User: What surface does this antibody Fv cover on its target, a protein from Mediterraneibacter in the family of lactoylglutathione lyase and related lyases?

Target sequence: MRLRNILIVVEDIEKSKKFYHDLFGLDVILDNEENVILTEGLVLQEKTIWKNFLERDIISENNSCELYFEEKNIEAFVEKLDKLYPDIKYVNRLMTHSWGQKIVRFYDLDGNLIEVGTPM

Starting design: VH: QITLKESGPTLVKPTQTLTLTCTVSGFSLSKNGVHWIRQPPGKALEWLGVIWTDGDARYNAAFMSRLTITKDNSKNQVVLTMNNMDPVDTATYYCARYDFESGTFSYWGQGTLVTVSS VL: DIQMTQSPSSLSASVGDRVTITCKASQDIGKFVAWYQQKPGKAPKLLIYDSSNRATGVPDRFSGSGYGTDFTFTISSLQPEDIATYFCQQSDSLPATFGQGTKLEIK

Co-folded model of the target and the binder:
Amino acid sequence: MRLRNILIVVEDIEKSKKFYHDLFGLDVILDNEENVILTEGLVLQEKTIWKNFLERDIISENNSCELYFEEKNIEAFVEKLDKLYPDIKYVNRLMTHSWGQKIVRFYDLDGNLIEVGTPM
Amino acid sequence: QITLKESGPTLVKPTQTLTLTCTVSGFSLSKNGVHWIRQPPGKALEWLGVIWTDGDARYNAAFMSRLTITKDNSKNQVVLTMNNMDPVDTATYYCARYDFESGTFSYWGQGTLVTVSS
Amino acid sequence: DIQMTQSPSSLSASVGDRVTITCKASQDIGKFVAWYQQKPGKAPKLLIYDSSNRATGVPDRFSGSGYGTDFTFTISSLQPEDIATYFCQQSDSLPATFGQGTKLEIK
């Protein structure tokens, strides 16, 4: 058994492709227009098709899971985030845990939860 | 130990170009962006723009047609240039450093008053 | 742009009084509001960020609260050195926008 993909739901595939490339360097492996596979196994799924397939509402900012990314230069990352996506919705600003790790949490363009943290 | 200090002319005639310099100490312009914020007498603060660590700038839309922000990392200097000054631009001009944990301006220069009049 | 509407514009109080100042944002900004103190001829000084966190070195008589659009700043026991103008700032997005200020005077 192997975890193959993690799928997130997005409104605009092209904007989300750019978002994950700009911030995390993820590249397109397979582009099926309304379903796109990125490097690291992340899948972007167009929202309308997915809602119709599941016959369920897609709930933004539900906090049921998070994508976790590791970044050594987290301050530079936060500046890049603020520069490129000035309307980004933070959950918390850059903070330092008692054990020394720095982290930040925000939503992507579609309310999918992201955490970025320094290496442990 | 972190300081910012604004310098430049205190009196400018209408239509002239204002040039202000912010000199920083105690941090690197390669690691923190610097913002310009002004305060007209008796009025609220107005954000003018930012210069990022990579040298790109973003401007308040209300001023962007006549505003330029540049920097020289080796001189620890950030330069504000504002064209076509008008008496309504009379204000105290501040440079300020963004702080990542507060998400706002923890460090300010003392400010310099610029008067625009004939 | 996000507008910050601050109330009152001026306030007179006695030493030891509890002082409350409010700000209203024109849209939901979560917790991302800051409060500043500005004395005449001086630069603003950050007191509160993220609605309720005190900046380093700020006395605990200064506090803040609120989420969404309605925010409150409180001085629990006014001291003589607290004579200043106080103002809020939304820190959610650029351009940064500021309340018009509350001038605080001692009776």
């Amino acid at each position: 058994m192997r975890l193959r993909n993690i799928l997130i739901v997005v409104e605009d595939i092209e904007k989300s492709k750019k978002f994950y490339h700009d911030l995390f360097g993820l590249d397109v492996i397979l582009d099926n227009e309304e379903n796109v596979i990125l490097t690291e196994g992340l899948v972007l799924q167009e929202k309308t098709i997915w809602k119709n397939f599941l016959e369920r509402d897609i709930i933004s900012e539900n906090n049921s899971c998070e994508l976790y990314f590791e970044e050594k230069n987290i301050e530079a990352f936060v500046e890049k985030l603020d520069k490129l996506y000035p309307d980004i919705k933070y959950v918390n600003r850059l903070m330092t845990h008692s054990w020394g790790q720095k982290i930040v949490r925000f939503y992507d363009l579609d309310g999918n939860l992201i955490e970025v943290g320094t290496p442990m | 130990q972190i300081t910012l200090k604004e310098s430049g002319p205190t009196l400018v005639k209408p239509t002239q170009t204002l040039t202000l310099t912010c000199t920083v100490s105690g941090f690197s312009l390669s690691k923190n962006g610097v913002h310009w914020i002004r305060q007209p007498p008796g009025k609220a603060l107005e954000w003018l723009g930012v210069i990022w660590t990579d040298g790109d700038a973003r401007y308040n839309a209300a001023f962007m047609s006549r505003l330029t922000i540049t920097k020289d990392n080796s001189k620890n200097q950030v330069v504000l240039t504002m064209n076509n000054m008008d008496p309504v631009d009379t204000a105290t001009y501040y440079c300020a450093r963004y702080d990542f944990e507060s998400g706002t301006f923890s460090y300010w220069g003392q400010g310099t008053l610029v008067t625009v009049s004939s | 742009d996000i507008q910050m509407t601050q109330s009152p514009s001026s306030l007179s109080a006695s030493v030891g009084d509890r002082v409350t100042i409010t700000c209203k944002a024109s849209q939901d900004i979560g917790k991302f509001v800051a409060w500043y103190q500005q004395k005449p001829g001086k630069a603003p000084k950050l007191l509160i960020y993220d609605s309720s966190n005190r900046a380093t070195g700020v006395p605990d008589r200064f506090s803040g609260s609120g989420y969404g659009t309605d925010f409150t700043f409180t001085i629990s026991s006014l001291q003589p050195e607290d004579i200043a103008t106080y103002f809020c700032q939304q820190s959610d997005s650029l351009p940064a926008t500021f309340g018009q200020g509350t001038k605080l005077e001692i009776k």

Reply: It covers a helix bearing Glu75, Val78, Glu79 and Lys83, and the following stretch from Pro86 to Thr96. The heavy chain (HC) lies mostly against the helix, while the light chain (LC) meets the loop at Tyr90 and Arg93. Binder residues carry HC or LC here, and unprefixed residues are the target's. Numbering runs sequentially along each chain, not by an antibody scheme. All structures and outcomes are computed, and none has been confirmed by experiment.

User: What does HC R58L do?

Reply: It ranks about the same, so the starting design remains the incumbent. HC Arg58, in CDR-H2, rests against Pro86, whereas the shorter leucine finds no lasting contact. That contact seems to contribute little.

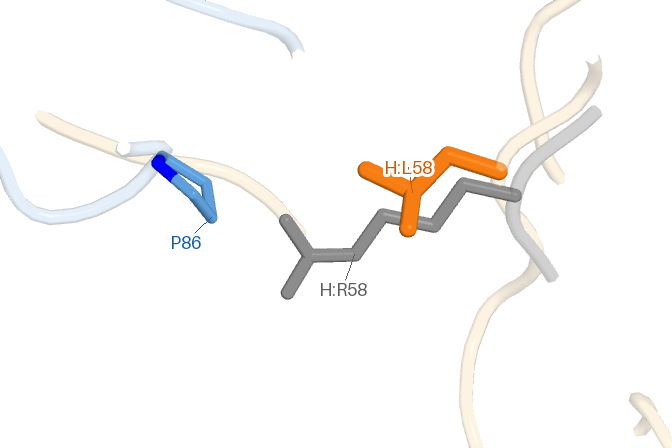
HC R58L beside Pro86, with the old side chain gray, the new one orange and the target blue. In every panel, a dashed line is a polar contact in that particular model; the text counts only contacts that most of the models share.

User: And HC F100L?

Reply: The calculation favors it, and it becomes the incumbent. In CDR-H3, HC Phe100 lies against Glu75, Val78, Glu79 and Leu94, of which leucine keeps Glu75 and Val78. Next door, HC Glu101 trades its hydrogen bond to Thr96 for contact with Leu94. A smaller hydrophobic side chain may settle more easily between the target's helix and loop.

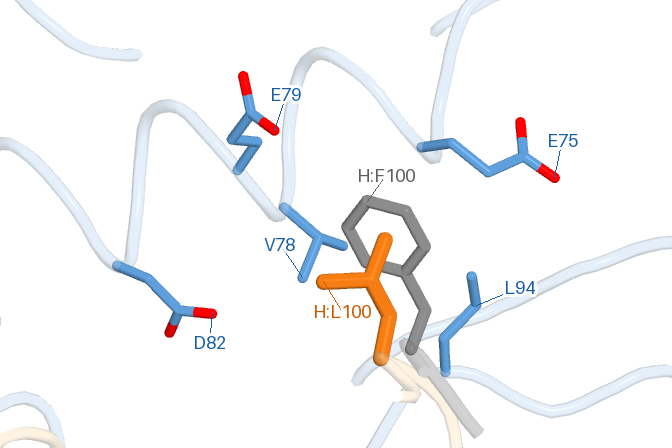
HC F100L with Glu75, Val78, Glu79, Asp82 and Leu94.

User: How does HC S30T + HC W52F + LC D92Q fare?

Reply: This candidate ranks better, and all three mutations carry forward. HC Phe52 keeps the tryptophan's contacts with Glu79 and Lys83 and adds Asp82. In CDR-L3, LC Gln92 gives up the aspartate's backbone hydrogen bond to Arg93, instead lying along Lys89 and Tyr90 and bonding to the Tyr90 backbone. Elsewhere, the HC Leu100 backbone bonds to Arg93, and LC Phe32 reaches Asn92. HC position 30, in CDR-H1, has no persistent contact either way. The credit cannot be assigned to any one mutation.

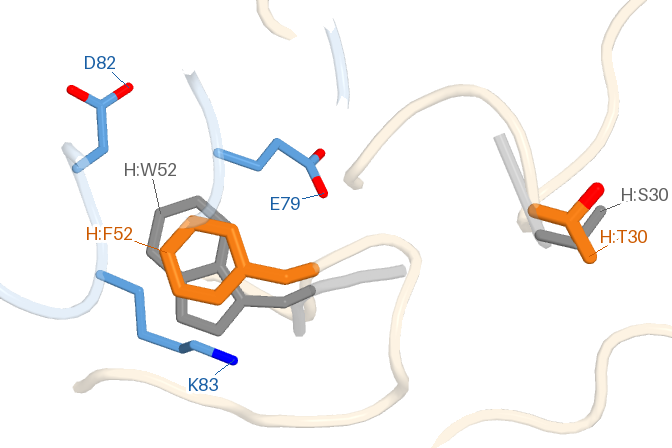
HC W52F + HC S30T, with Glu79, Asp82 and Lys83.

User: What about HC G103Q?

Reply: By the model it is far less likely to bind, and the incumbent stays. HC Gly103, in CDR-H3, only grazes Arg93, yet with glutamine there the Fv cannot be placed reliably. The loop may need glycine's flexibility or lack room for a side chain.

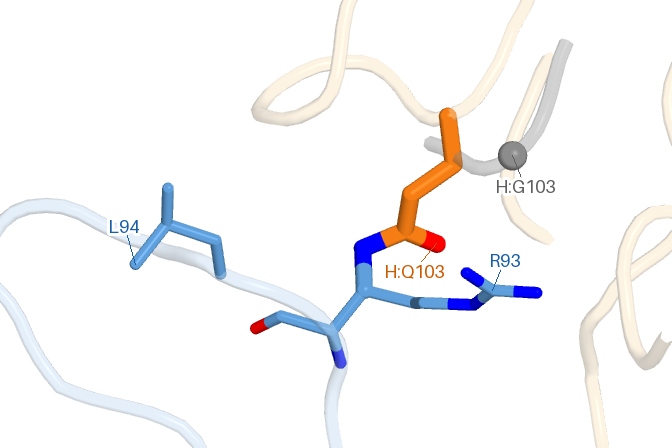
HC G103Q with Arg93 and Leu94.

User: What happens with HC F52Y + LC S93T?

Reply: The pair ranks far worse and is dropped. HC Tyr52 keeps Glu79 and Lys83 but loses Asp82. LC Thr93 bonds to the Pro86 backbone, where serine only brushed Pro86, Ile88 and Arg93. Meanwhile, the hydrogen bonds from HC Arg58 to the Lys83 backbone and from HC Leu100 to Arg93 disappear, as does LC Phe32's contact with Val91. The added hydroxyl may fit poorly against the helix, though the threonine could also be responsible.

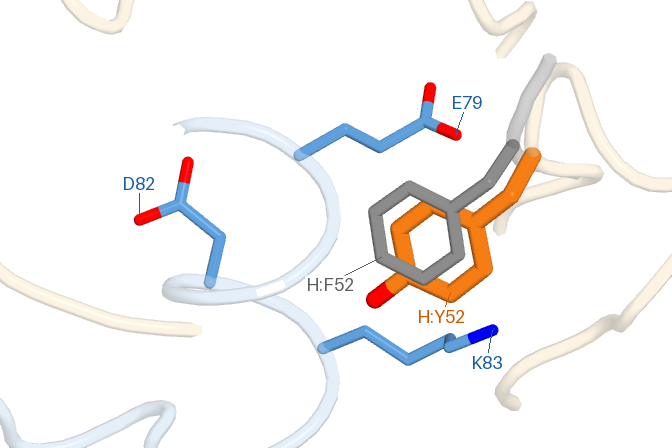
HC F52Y with Glu79, Asp82 and Lys83.

User: And HC D54Y?

Reply: It is strongly disfavored by the calculation and is not kept. HC Asp54, in CDR-H2, forms a salt bridge with Lys83, and the tyrosine variant has no dependable docked structure. Replacing a small acid with a bulky neutral ring probably removes an important anchor.

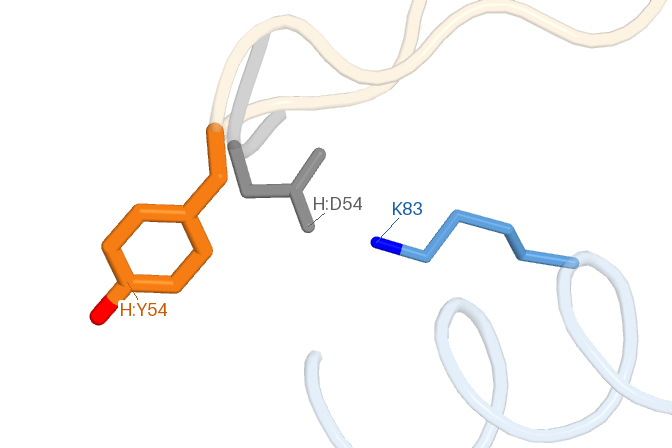
HC D54Y laid onto the incumbent's pose, beside Lys83.

User: How about HC D54Q + HC L100Y?

Reply: This ranks far worse, leaving the incumbent in place. The model cannot settle on an arrangement for the complex. Glutamine lacks the charge that paired with Lys83, and tyrosine puts a large ring where leucine met Glu75, Val78 and Glu79. Either could do the damage.

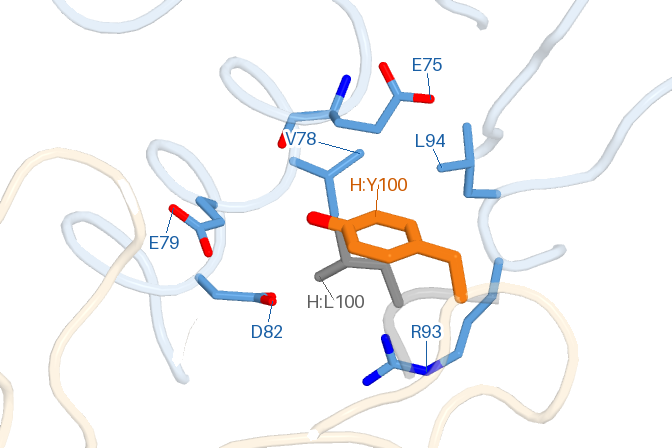
HC L100Y laid onto the incumbent's pose, with Glu75, Val78, Glu79, Asp82, Arg93 and Leu94.

User: What does LC D28Y do?

Reply: The ranking is essentially unchanged, so aspartate stays. In CDR-L1, LC Asp28 forms a salt bridge with Lys89. Tyrosine leans on that lysine instead, and LC Gln92 loses its bond to the Tyr90 backbone. The new packing may roughly offset the lost polar contacts.

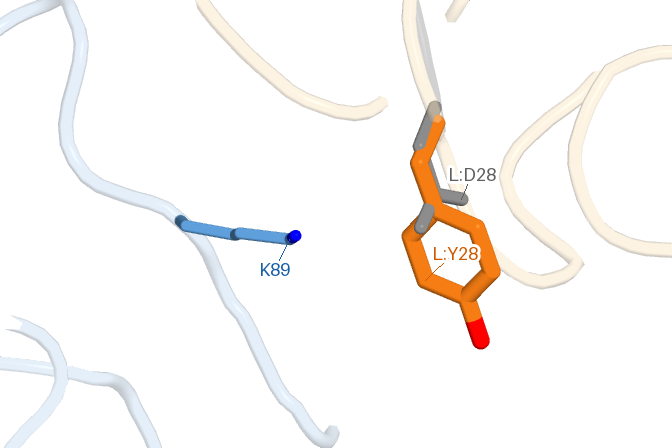
LC D28Y beside Lys89.

User: And HC E101D + HC S102T + LC S93L?

Reply: The model makes this candidate much less likely to bind, and it is set aside. In the incumbent, HC Glu101 rests on Leu94, while HC Ser102 skims Arg93 and LC Ser93 skims Pro86, Ile88 and Arg93. No trustworthy structure emerges for the variant, so a shortened reach to Leu94 and crowding at the two serine sites are only possible explanations.

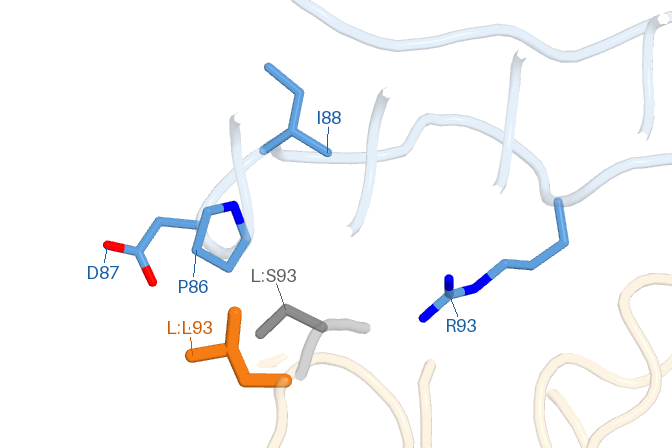
LC S93L with Pro86, Asp87, Ile88 and Arg93.

User: What comes of HC S106E + LC P95R?

Reply: It ranks better and takes over as the incumbent. Neither position, in CDR-H3 and CDR-L3 respectively, holds a steady contact with the target before or after. However, LC Leu94 now touches Asp82 and Pro86 and makes a backbone-to-backbone hydrogen bond with Pro86, while LC Phe32 loses Asn92. Replacing the proline may let CDR-L3 reshape, but the two mutations are not tested separately.

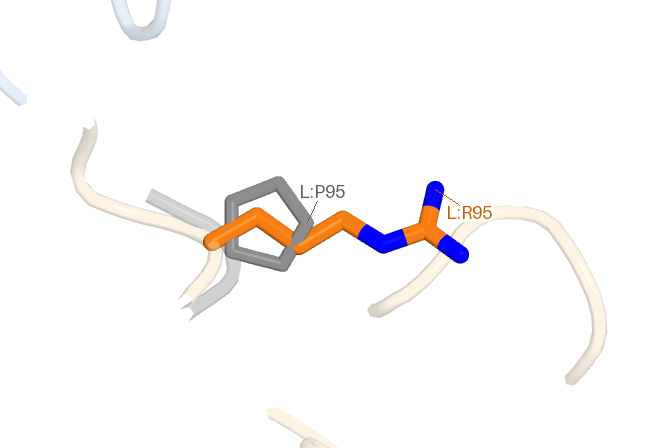
LC P95R, with no target residue close enough to be drawn.

User: How does HC L100F + LC S91T compare?

Reply: The calculation disfavors it, so neither mutation is kept. HC Phe100 retains Val78 and Leu94 and gains Glu79, but loses Glu75 and the backbone bond to Arg93. LC Thr91 bonds to Arg93 through its backbone just as serine does. LC Gln92 switches its bond from the Tyr90 backbone to that of Ile88, LC Ser93 gains one to Pro86, and LC Phe32 loses Val91. The result fits the earlier preference for leucine, although the threonine may contribute.

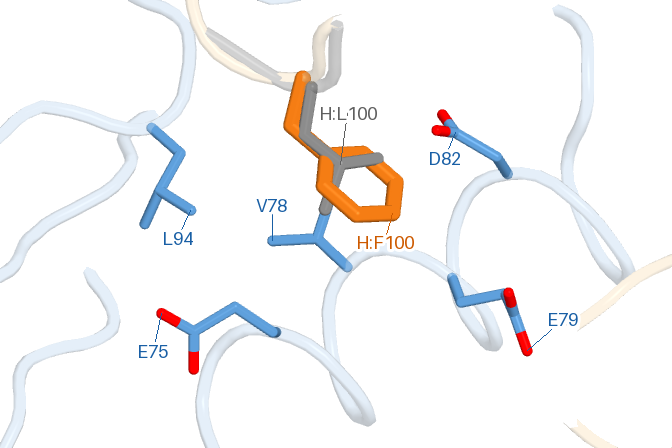
HC L100F with Glu75, Val78, Glu79, Asp82 and Leu94.

User: What does HC R58L do on this incumbent?

Reply: It again ranks about level, and arginine stays. Here HC Arg58 touches Lys83 and bonds to its backbone, whereas leucine sits against Pro86. LC Leu94 loses its hold on Pro86, while LC Ser93 and LC Arg95 pick up contacts there. These exchanges appear to cancel out.

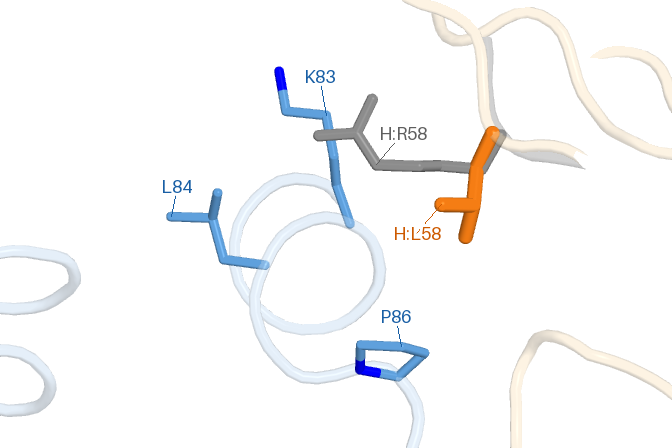
HC R58L with Lys83, Leu84 and Pro86.

User: And HC D54N + HC R58L + LC Q92D?

Reply: That combination ranks far worse and is discarded. HC Asn54 loses the Lys83 salt bridge, and both it and HC Leu58 make only glancing contact with the target. LC Asp92 leaves Lys89 and Tyr90 for a backbone bond to Arg93. HC Leu100 loses its bond to Arg93 and LC Leu94 releases Pro86, though LC Ser93 bonds to that proline's backbone. Since HC R58L alone changes little, suspicion falls on the other two, and a need for charge at HC position 54 would fit every substitution tried there.

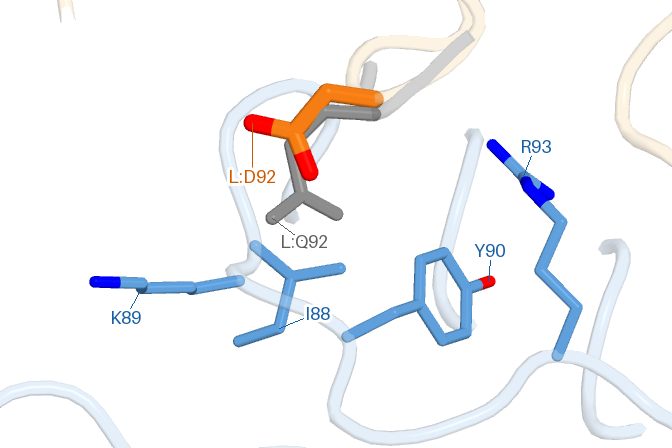
LC Q92D with Ile88, Lys89, Tyr90 and Arg93.

User: What about HC F52T + HC T53Y + HC D56G?

Reply: It is far less likely to bind, by the model, and the incumbent holds. These CDR-H2 residues grip the helix: HC Phe52 lies on Glu79 and Lys83, HC Thr53 bonds to Glu79 through both backbone and side chain, and HC Asp56 forms a salt bridge with Lys83. The variant cannot be docked with confidence, plausibly because the ring, the small hydroxyl side chain and the charge are all replaced at once.

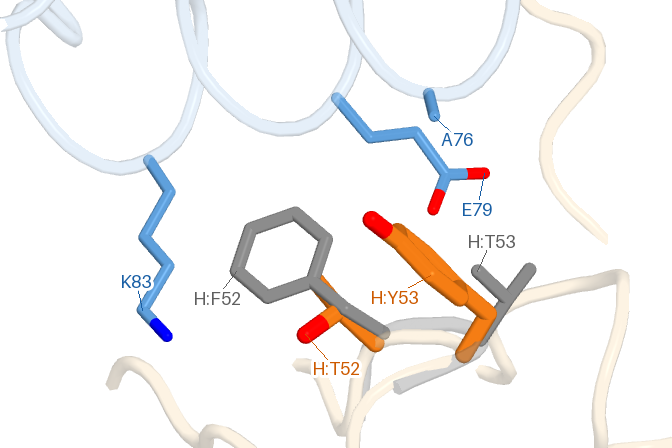
HC T53Y + HC F52T, with Ala76, Glu79 and Lys83.

User: How does LC L94V fare?

Reply: It is favored by the calculation and carried forward. Valine keeps the contact with Asp82 but gives up leucine's packing and backbone bond with Pro86. Its neighbors step in: LC Ser93 bonds to the Pro86 backbone and LC Arg95 rests against that proline. LC Phe32 also regains Asn92. The shorter side chain may let CDR-L3 as a whole sit more comfortably.

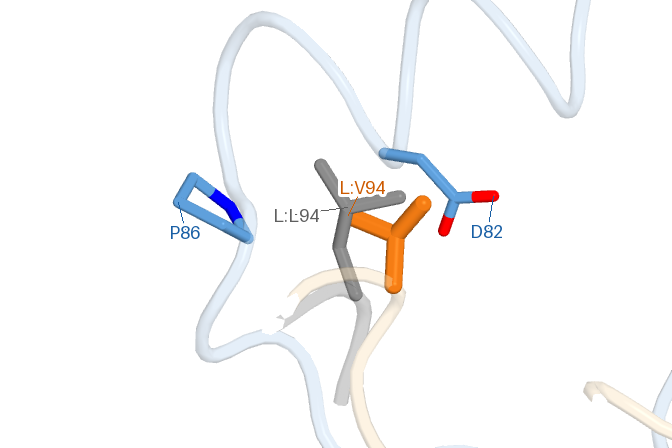
LC L94V with Asp82 and Pro86.

User: And HC F52N + HC Y98S + HC S102T?

Reply: This candidate ranks far worse and is not adopted. It removes the ring that covers Glu79, Asp82 and Lys83, along with the CDR-H3 tyrosine that hydrogen-bonds to Arg93. It also enlarges HC Ser102, which just reaches Arg93. With no reliable structure for the variant, losing the two aromatic contacts is a plausible cause but not an established one.

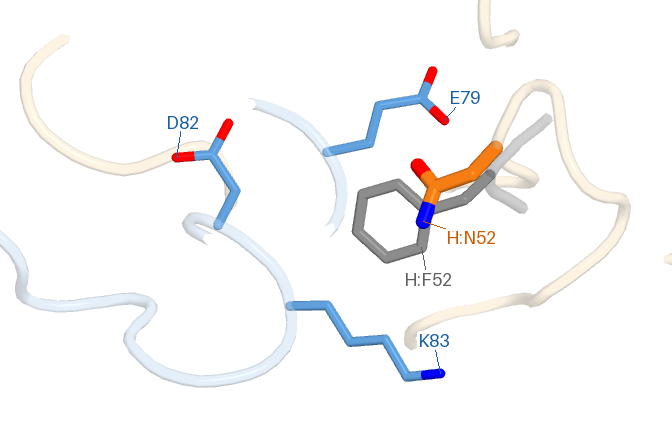
HC F52N with Glu79, Asp82 and Lys83.

User: Which design is best overall?

Reply: The one carrying HC S30T + HC W52F + HC F100L + HC S106E + LC D92Q + LC L94V + LC P95R. It ranks far better than the start, and its interface is predicted with confidence.

Final design: VH: QITLKESGPTLVKPTQTLTLTCTVSGFSLTKNGVHWIRQPPGKALEWLGVIFTDGDARYNAAFMSRLTITKDNSKNQVVLTMNNMDPVDTATYYCARYDLESGTFEYWGQGTLVTVSS VL: DIQMTQSPSSLSASVGDRVTITCKASQDIGKFVAWYQQKPGKAPKLLIYDSSNRATGVPDRFSGSGYGTDFTFTISSLQPEDIATYFCQQSQSVRATFGQGTKLEIK

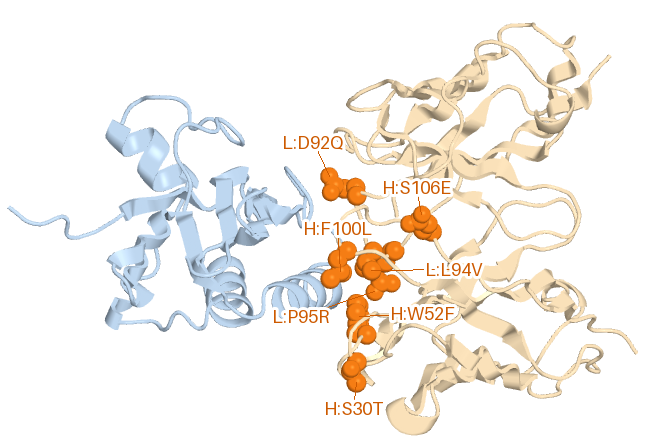
The whole final complex, with the target pale blue, the binder pale orange and the side chains that differ from the start as orange spheres.

User: So what does this target want from a binder?

Reply: On the helix, the predictions favor acids at HC positions 54 and 56 to pair with Lys83, HC Thr53 to bond with Glu79, and phenylalanine at HC position 52. Of these, only HC Asp54 is tested alone. Between helix and loop, they prefer leucine to an aromatic ring at HC position 100.

Along the loop, the favored design surrounds Arg93 with hydrogen bonds from HC Tyr98 and the backbones of HC Leu100 and LC Ser91. The ring of LC Phe32 covers Tyr90 through Arg93, neutral LC Gln92 bonds to the Tyr90 backbone, and compact LC Val94 meets Asp82 while its neighbors hold Pro86. HC position 58 tolerates leucine, and LC position 28 tolerates tyrosine.

The calculations argue against removing the charge of HC Asp54, putting a large side chain in place of HC Gly103, or replacing several CDR-H2 contact residues together. Enlarging HC Ser102 or LC Ser93 also looks risky, though that evidence comes only from combined mutations.